# Designing a minibinder for an Actinoplanes acetyltransferase

The target is an acetyltransferase (GNAT) family protein from Actinoplanes.

Target sequence: MWRGEAAYMKQVEPEHEAGWVAAADRNLAGWIAGLERTLILEADGEPAGYAAWAVTDGRAVLTTIHVFAAFRRRGRGGALLQAYVNDARTFGHKALALAVLRGNPAETLYVRHGFEHTHDQGQYKHYALTLT

Starting binder sequence: MKKFRIRRLKTKNIEELKESLFELMEVLFMAQPPSLSKKILEEFIELFQEKIAKFFAKIEKDKDFKFSQ

Predicted complex (target, then binder):
Amino acid sequence: MWRGEAAYMKQVEPEHEAGWVAAADRNLAGWIAGLERTLILEADGEPAGYAAWAVTDGRAVLTTIHVFAAFRRRGRGGALLQAYVNDARTFGHKALALAVLRGNPAETLYVRHGFEHTHDQGQYKHYALTLT
Amino acid sequence: MKKFRIRRLKTKNIEELKESLFELMEVLFMAQPPSLSKKILEEFIELFQEKIAKFFAKIEKDKDFKFSQ
């Protein structure tokens, strides 16, 4: 799972730069494999964020969602989340899922969009949404 | 008012697939910190370009490859 906010990584934990590059390498393979399910958020003609989803066990799983720090404003994460929901619906999926690290503020965004907690696995809380 | 839009990367044909892969590289590059060392950024770009090359080599060998909508 890619979270690509490199300024945050450099400022907060510079000693993990090599680990970040290694994680990026693993994530690149996944990004290429899921290219058709990648959504780009643009603001004033510039890339401002992205989201991606994949099909796992019959569910449309949101694998990443990110709004770049310079473009974070109220509602943009919600718009991108809704775009994933709409995209999955266009492909005929009714079972949507995601996992969020415990304590991640994005959890509030998911709950507001109707995602419901299903279970925990390790440090991750799993959520699901059934479309009607 | 400020303008924003959300769009899907295009994958209907070889040309759109190539354009979308380079756009993905641009997006991932923009996610990097401005202070990240040049050496690390160059490694990231090289790794991504290598994976793109391998992907297209696989497509050339797979007569049943299908583009997505």

Every structure and binding outcome described here is computed rather than measured.

## Arginine 7 to alanine

Arg7, on the binder's strand, pairs its backbone with target Ile40, rests against that residue and forms a salt bridge with target Glu42. With alanine here, predicted binding is weaker than for the starting design, which remains the incumbent, or best design so far. The mutant cannot be placed reliably on the target, perhaps because strand pairing needs support from the long, charged side chain.

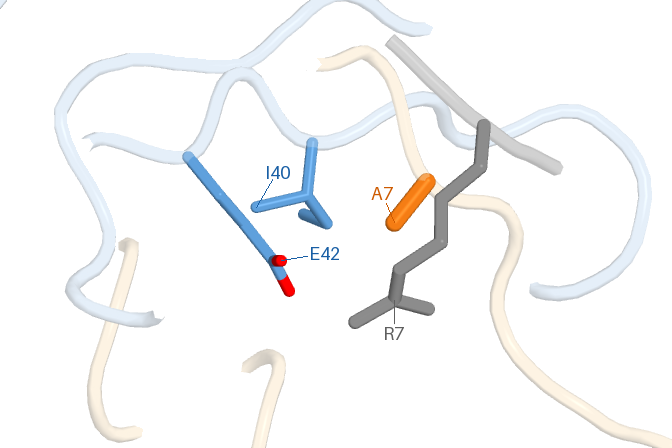
Arginine 7 to alanine, with the old side chain in gray, the new one in orange, and target Ile40 and Glu42 in blue. Each close-up shows one of several predicted models, with close polar atoms joined by dashes; the description keeps to bonds found in a majority of the models.

## Glutamate 23 to leucine, valine 27 to threonine, leucine 36 to glutamate

In the binder's first helix, Glu23 lies near the like charge of target Glu42, and Val27 touches target Pro47 and Tyr50. Leu36, in the following loop, meets target Trp20. Together the changes give a predicted loss. No dependable pose emerges. Making two hydrophobic contacts more polar may be responsible, but the effects cannot be separated.

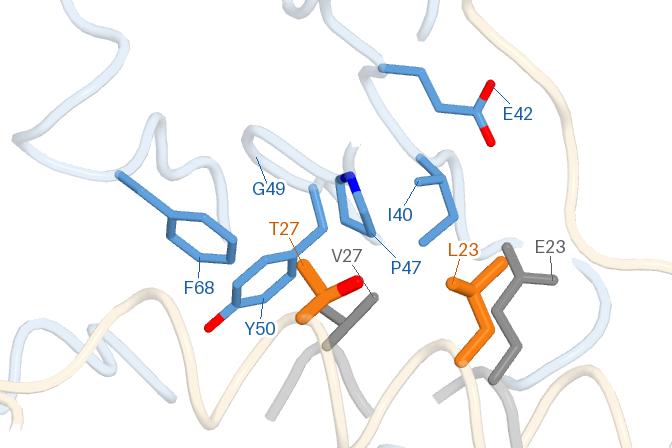
Valine 27 to threonine and glutamate 23 to leucine, overlaid on the incumbent's pose beside target Ile40, Glu42, Pro47 and Tyr50.

## Arginine 5 to serine

Arg5, on the binder's strand, lies against target Glu42 and shares a backbone hydrogen bond with it. Serine is predicted to be tolerated, and the incumbent stays. The side-chain contact goes but the hydrogen bond survives, suggesting that the backbone matters most here.

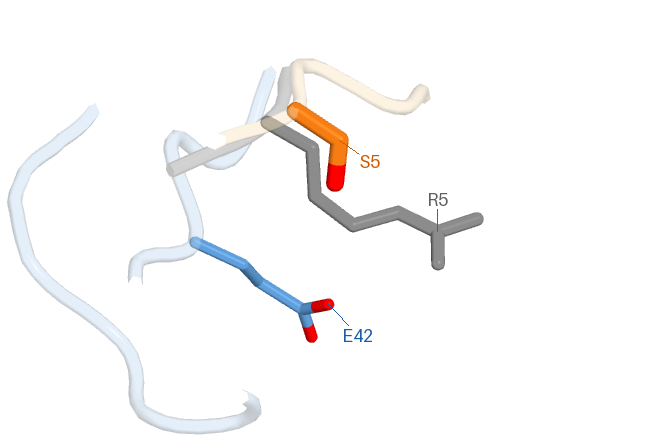
Arginine 5 to serine, beside target Glu42.

## Arginines 7 and 8 to glutamate, glutamine 69 to leucine

Binder Arg7 bridges to target Glu42, while its strand neighbor Arg8 bridges to target Asp87 and contacts target Glu36, Leu39 and Phe91. The binder's terminal Gln69 only grazes target Glu36. Predicted binding is reduced. The mutant's placement is uncertain, plausibly because two negative charges now face an acidic surface, though no change is tested alone.

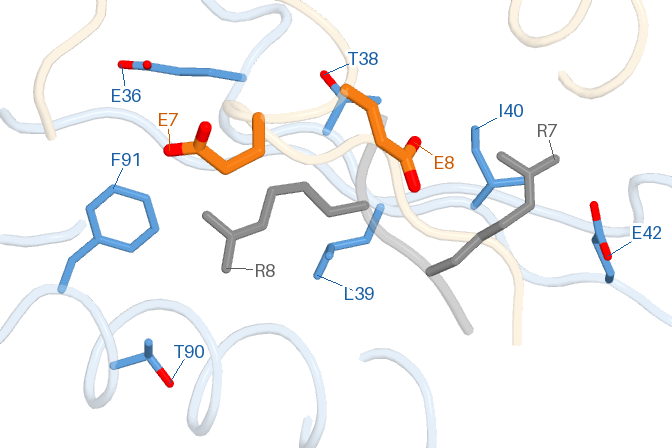
Arginines 7 and 8 to glutamate, overlaid on the incumbent's pose near target Glu36, Leu39, Ile40, Glu42 and Phe91.

## Arginine 7 to phenylalanine

An aromatic ring replaces the binder arginine that lies across target Ile40 and Glu42. The change is predicted to weaken binding. No trustworthy complex forms in the model, so bulk apparently cannot stand in for the salt bridge.

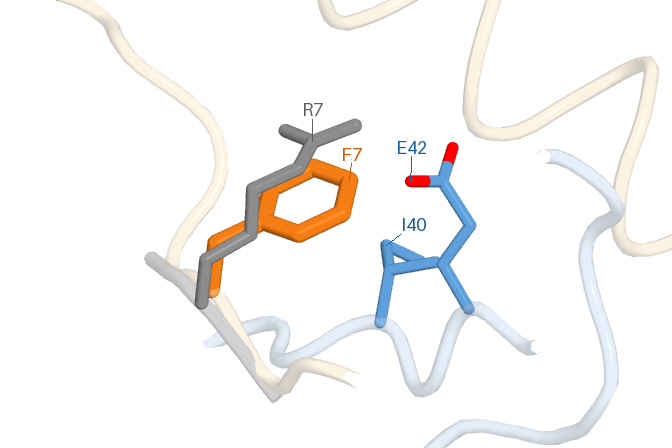
Arginine 7 to phenylalanine, beside target Ile40 and Glu42.

## Arginine 8 to leucine

Binder Arg8 combines a salt bridge to target Asp87 with contacts to target Glu36, Leu39 and Phe91. Leucine brings a predicted loss. The binding mode is unresolved; leucine might suit the hydrophobic neighbors, but it lacks arginine's reach and charge.

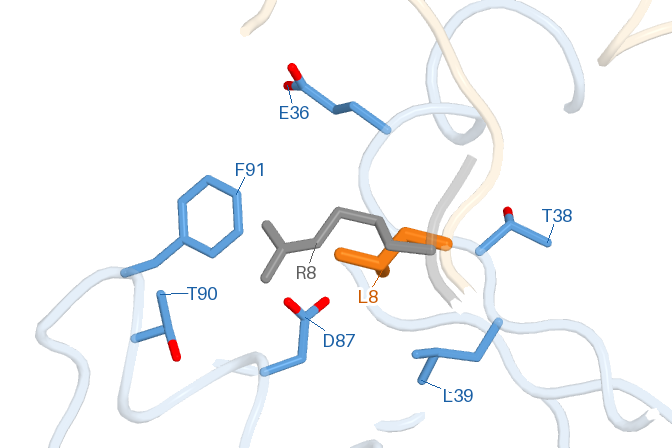
Arginine 8 to leucine, among target Glu36, Leu39, Asp87 and Phe91.

## Arginine 8 to glutamine, leucine 21 to glutamine, serine 37 to alanine

Binder Arg8 pairs with target Asp87, and Leu21 in the first helix sits against target Ile32 and Leu35. Binder Ser37, in a loop, has no lasting contact. Predicted binding is weaker for this mutant. It finds no convincing pose, and either the lost charge or the polar group at a hydrophobic patch could contribute.

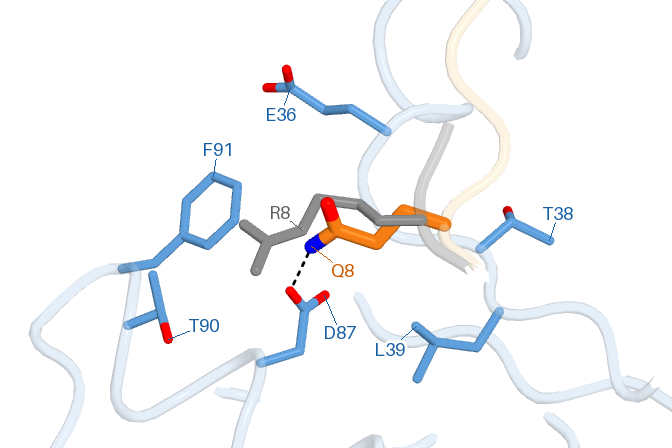
Arginine 8 to glutamine, among target Glu36, Leu39, Asp87 and Phe91.

## Arginine 7 to leucine

This change puts a branched hydrocarbon where binder Arg7 meets target Ile40 and Glu42. It is predicted to be damaging. As with alanine and phenylalanine, docking is uncertain, which points to the positive charge that all three lack.

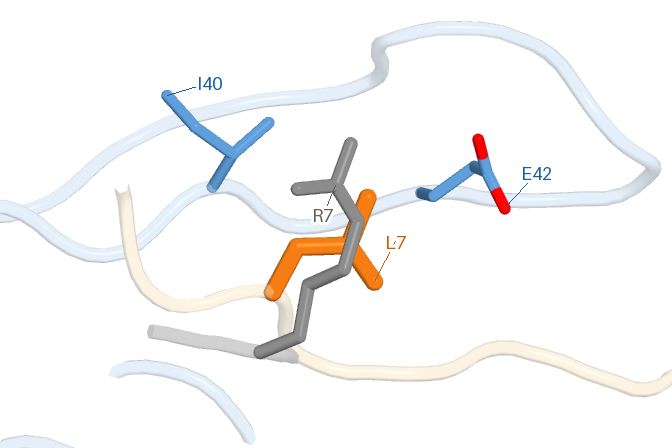
Arginine 7 to leucine, beside target Ile40 and Glu42.

## Arginine 5 to glutamate

Glutamate reverses the charge of binder Arg5, the strand partner of target Glu42. Predicted binding is essentially unchanged, and the change is not kept. The backbone hydrogen bond persists despite the neighboring like charges, and binder Phe4 picks up target Phe71. As with serine, the side chain seems secondary.

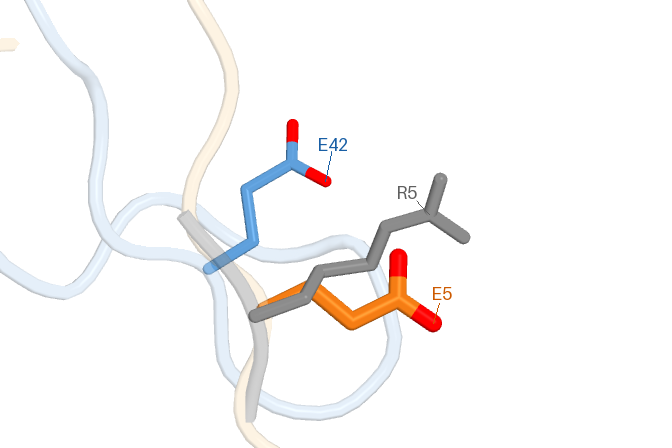
Arginine 5 to glutamate, beside target Glu42.

## Phenylalanine 4 to tyrosine

Phe4, on the binder's strand, nestles against target Leu41, Ala43 and Ala79. Adding a hydroxyl is predicted to be tolerated, without displacing the incumbent. Tyrosine loses target Ala43 but holds the other two, probably because the ring is preserved.

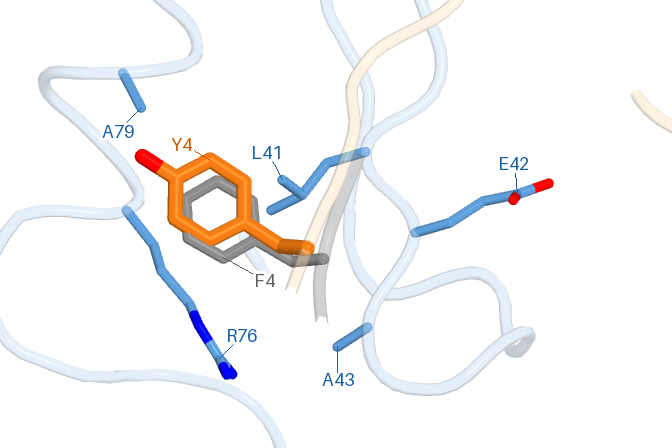
Phenylalanine 4 to tyrosine, near target Leu41, Ala43 and Ala79.

## Methionine 30 to threonine

Met30, late in the binder's first helix, touches target Phe68. Threonine leaves predicted binding about the same, so the incumbent stands. It still reaches Phe68, suggesting that a long side chain is unnecessary. Binder Phe4 and Phe29 gain contacts with target Phe71 and Trp20, respectively.

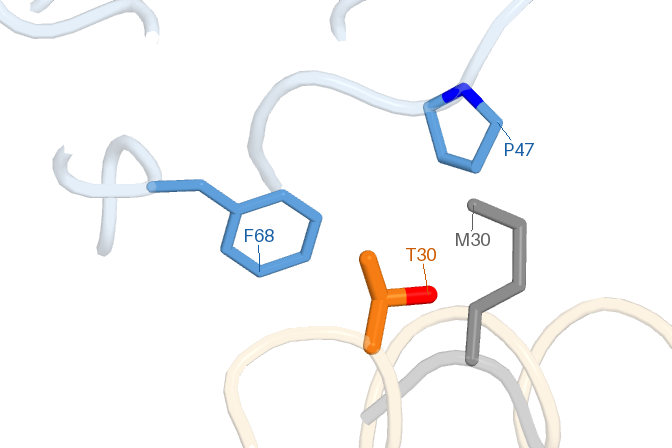
Methionine 30 to threonine, near target Pro47 and Phe68.

## Lysine 2 to tyrosine

Lys2, in the loop before the binder's strand, only brushes target Asp44. Predicted binding is stronger with tyrosine, and this mutant becomes the incumbent. Tyr2 lies against target Ala43, Phe71 and Arg74, and binder Phe4 also gains the latter two. The ring probably extends the interface over a surface that lysine leaves unused.

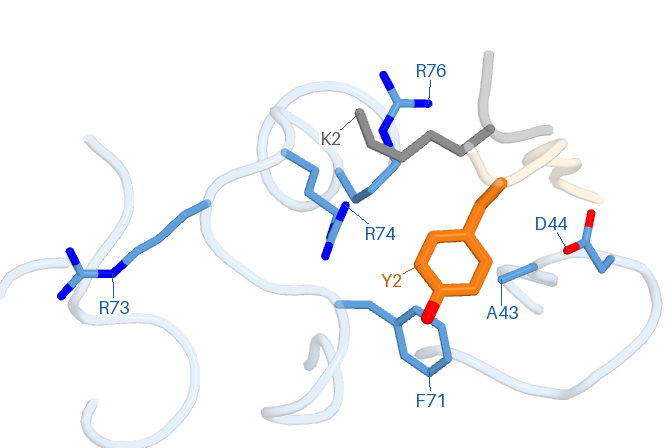
Lysine 2 to tyrosine, near target Ala43, Asp44, Phe71 and Arg74.

## Phenylalanine 48 to tyrosine

Phe48, in the binder's second helix, contacts target Ala24, Leu28 and Trp31. Tyrosine gives a predicted gain and joins Tyr2 in the incumbent.

The ring keeps those contacts and adds target Trp20, while hydrogen bonds form to the Trp20 backbone and to target Asn27. The likely benefit is a hydroxyl that finds polar partners at the edge of a hydrophobic site. Elsewhere the binder gains contacts with target Met9, Glu17 and Val21, and loses one with Glu36.

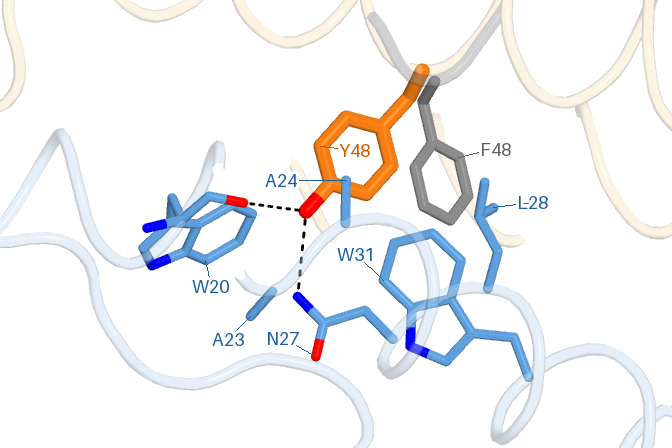
Phenylalanine 48 to tyrosine, among target Trp20, Ala24, Asn27, Leu28 and Trp31.

## Phenylalanine 4 to leucine

Binder Phe4 now touches target Leu41, Ala43, Phe71, Arg74 and Arg76. With leucine, predicted binding is reduced. Of those partners only Ala43 and Arg76 remain, and binder Phe29 loses target Met9. Since tyrosine is tolerated in the starting design, this site seems to need an aromatic ring's breadth.

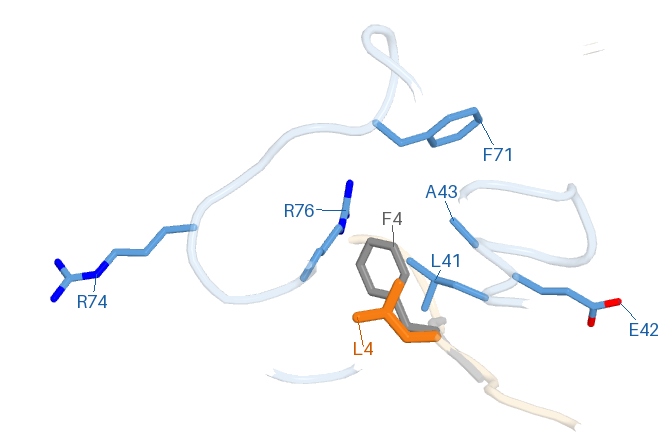
Phenylalanine 4 to leucine, among target Leu41, Ala43, Phe71, Arg74 and Arg76.

## Glutamate 23 to leucine, leucine 28 to valine, phenylalanine 65 to tyrosine

In the binder's first helix, Glu23 sits near target Glu42, and Leu28 contacts target Tyr8, Met9, Trp31 and Tyr50. Phe65, in the binder's tail, has no consistent partner. The combination is predicted to strengthen binding, and all three changes enter the incumbent.

Leu23 now touches target Ile40, Val28 meets target Trp20, Trp31 and Tyr50, and Tyr65 skims target Ile32. Other binder residues gain contacts with target Leu28, Glu36 and Tyr50 and lose some with Met9, Val12 and Pro47. Trading charge repulsion for hydrophobic contact at position 23 is a plausible reason. However, that change also appears in an earlier mutant with a predicted loss, and none of the three is isolated.

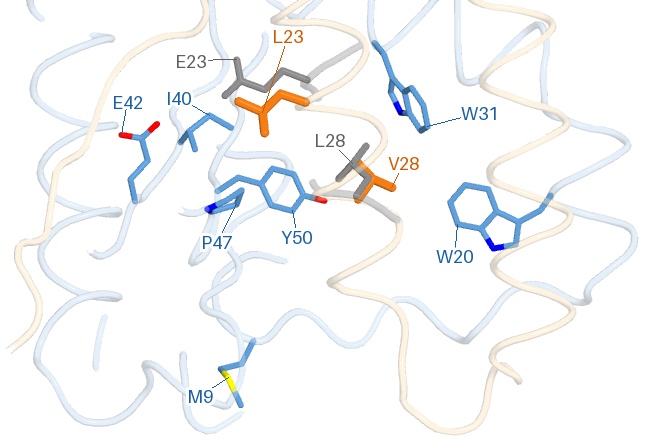
Leucine 28 to valine and glutamate 23 to leucine, near target Trp20, Trp31, Ile40, Glu42 and Tyr50.

## Phenylalanine 55 to tyrosine

Phe55, in the binder's second helix, leans on target Ile32. Tyrosine is predicted to be damaging. It still touches Ile32, but among several shifts elsewhere, binder Val28 loses target Trp20 and binder Phe29 loses target Trp31. This hydroxyl finds no hydrogen bond to the target, though the local contacts do not clearly explain the result.

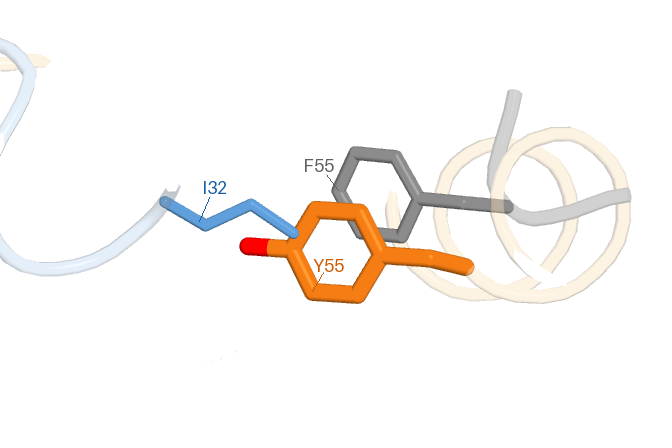
Phenylalanine 55 to tyrosine, beside target Ile32.

## Alanine 31 to proline

Ala31 ends the binder's first helix and touches target His66. Proline causes a large predicted loss. It makes no stable target contact, binder Val28 and Gln32 both lose target Trp20, and binder Phe44 loses target Glu17. Lacking a backbone amide hydrogen, proline probably distorts the helix end and shifts the adjoining loop.

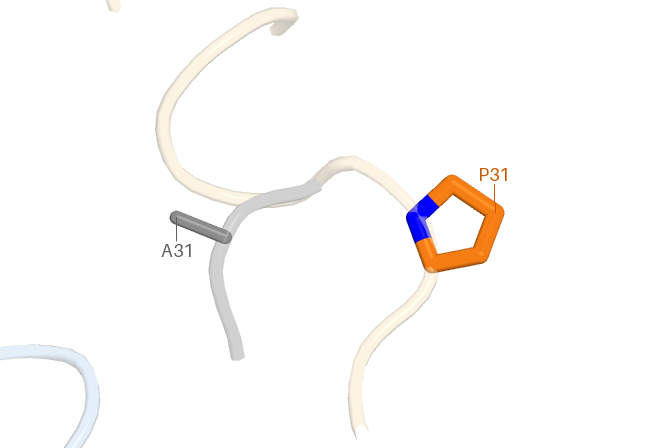
Alanine 31 to proline, with the incumbent overlaid on the mutant's pose and no target residue near enough to draw.

## Lysine 3 to isoleucine

Lys3, just before the binder's strand, hydrogen-bonds through its backbone to target Asp44. Predicted binding is about unchanged with isoleucine, and the incumbent keeps lysine. The same bonds form, presumably because they do not depend on the side chain.

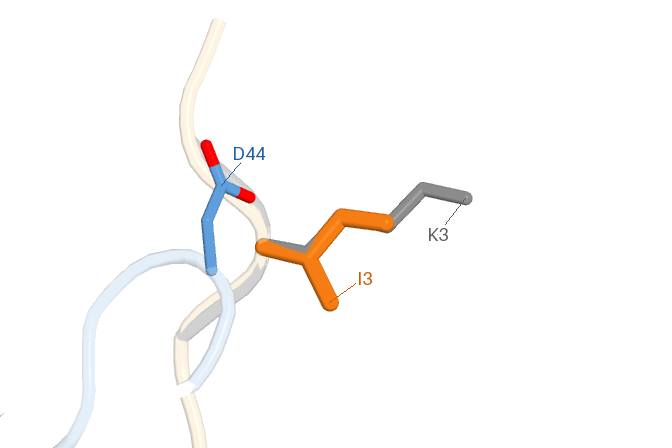
Lysine 3 to isoleucine, beside target Asp44.

## Lysine 10 to isoleucine, valine 27 to threonine, phenylalanine 55 to leucine

Binder Lys10, in a loop, has no regular target contact. On the binder's helices, Val27 meets target Pro47, Tyr50 and Phe68, and Phe55 meets target Ile32. Predicted binding is weaker than the incumbent's.

Ile10 stays unengaged, Thr27 retains valine's partners, and Leu55 scarcely reaches Ile32. Among other shifts, binder Leu24 loses target Tyr50 and binder Val28 loses target Trp20. Added polarity at 27 or shorter reach at 55 could each play a part.

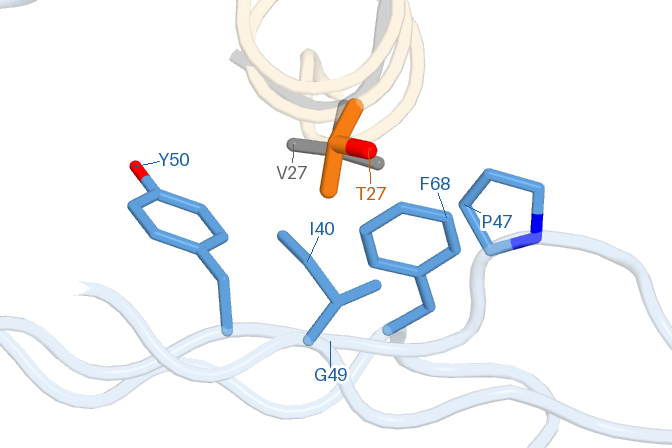
Valine 27 to threonine, near target Pro47, Tyr50 and Phe68.

## The final design and what the target wants

The best design carries lysine 2 to tyrosine, glutamate 23 to leucine, leucine 28 to valine, and phenylalanines 48 and 65 to tyrosine. Its predicted binding is far stronger than the starting design's, and its interface is modelled with confidence.

Final binder sequence: MYKFRIRRLKTKNIEELKESLFLLMEVVFMAQPPSLSKKILEEFIELYQEKIAKFFAKIEKDKDYKFSQ

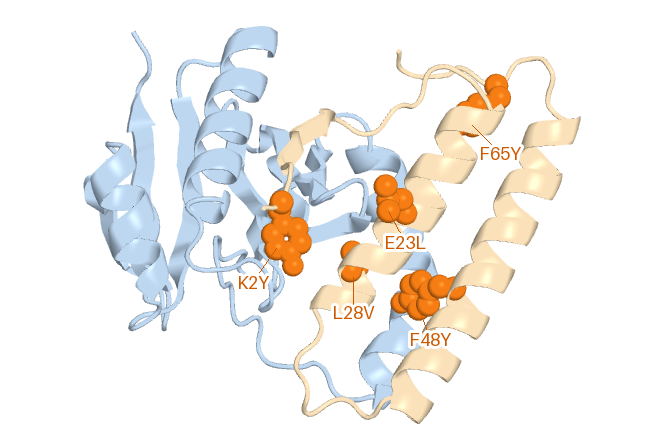
The whole final complex, with the target in pale blue, the binder in pale orange, and side chains that differ from the start as orange spheres.

The predictions favor a binder whose strand and flanking residues pair with the backbone of target Thr38, Ile40, Glu42 and Asp44. They favor arginines at binder positions 7 and 8, facing target Glu42 and Asp87, and aromatic rings at 2 and 4, near target Phe71 and Arg74. Binder positions 3 and 5 appear to work through the backbone and accept other side chains.

On the binder's helices, the predictions favor hydrophobic residues at 21, 23, 27 and 28, covering target Trp31, Leu35, Ile40 and Tyr50, although that evidence comes from combined changes. Tyrosine is preferred at binder position 48, where its hydroxyl has partners, and phenylalanine at 55, against target Ile32. The predictions argue against removing the charge at 7 or 8, shrinking the ring at 4 to leucine, adding unpartnered polar groups to the helices' hydrophobic core contacts and, especially, placing proline at 31.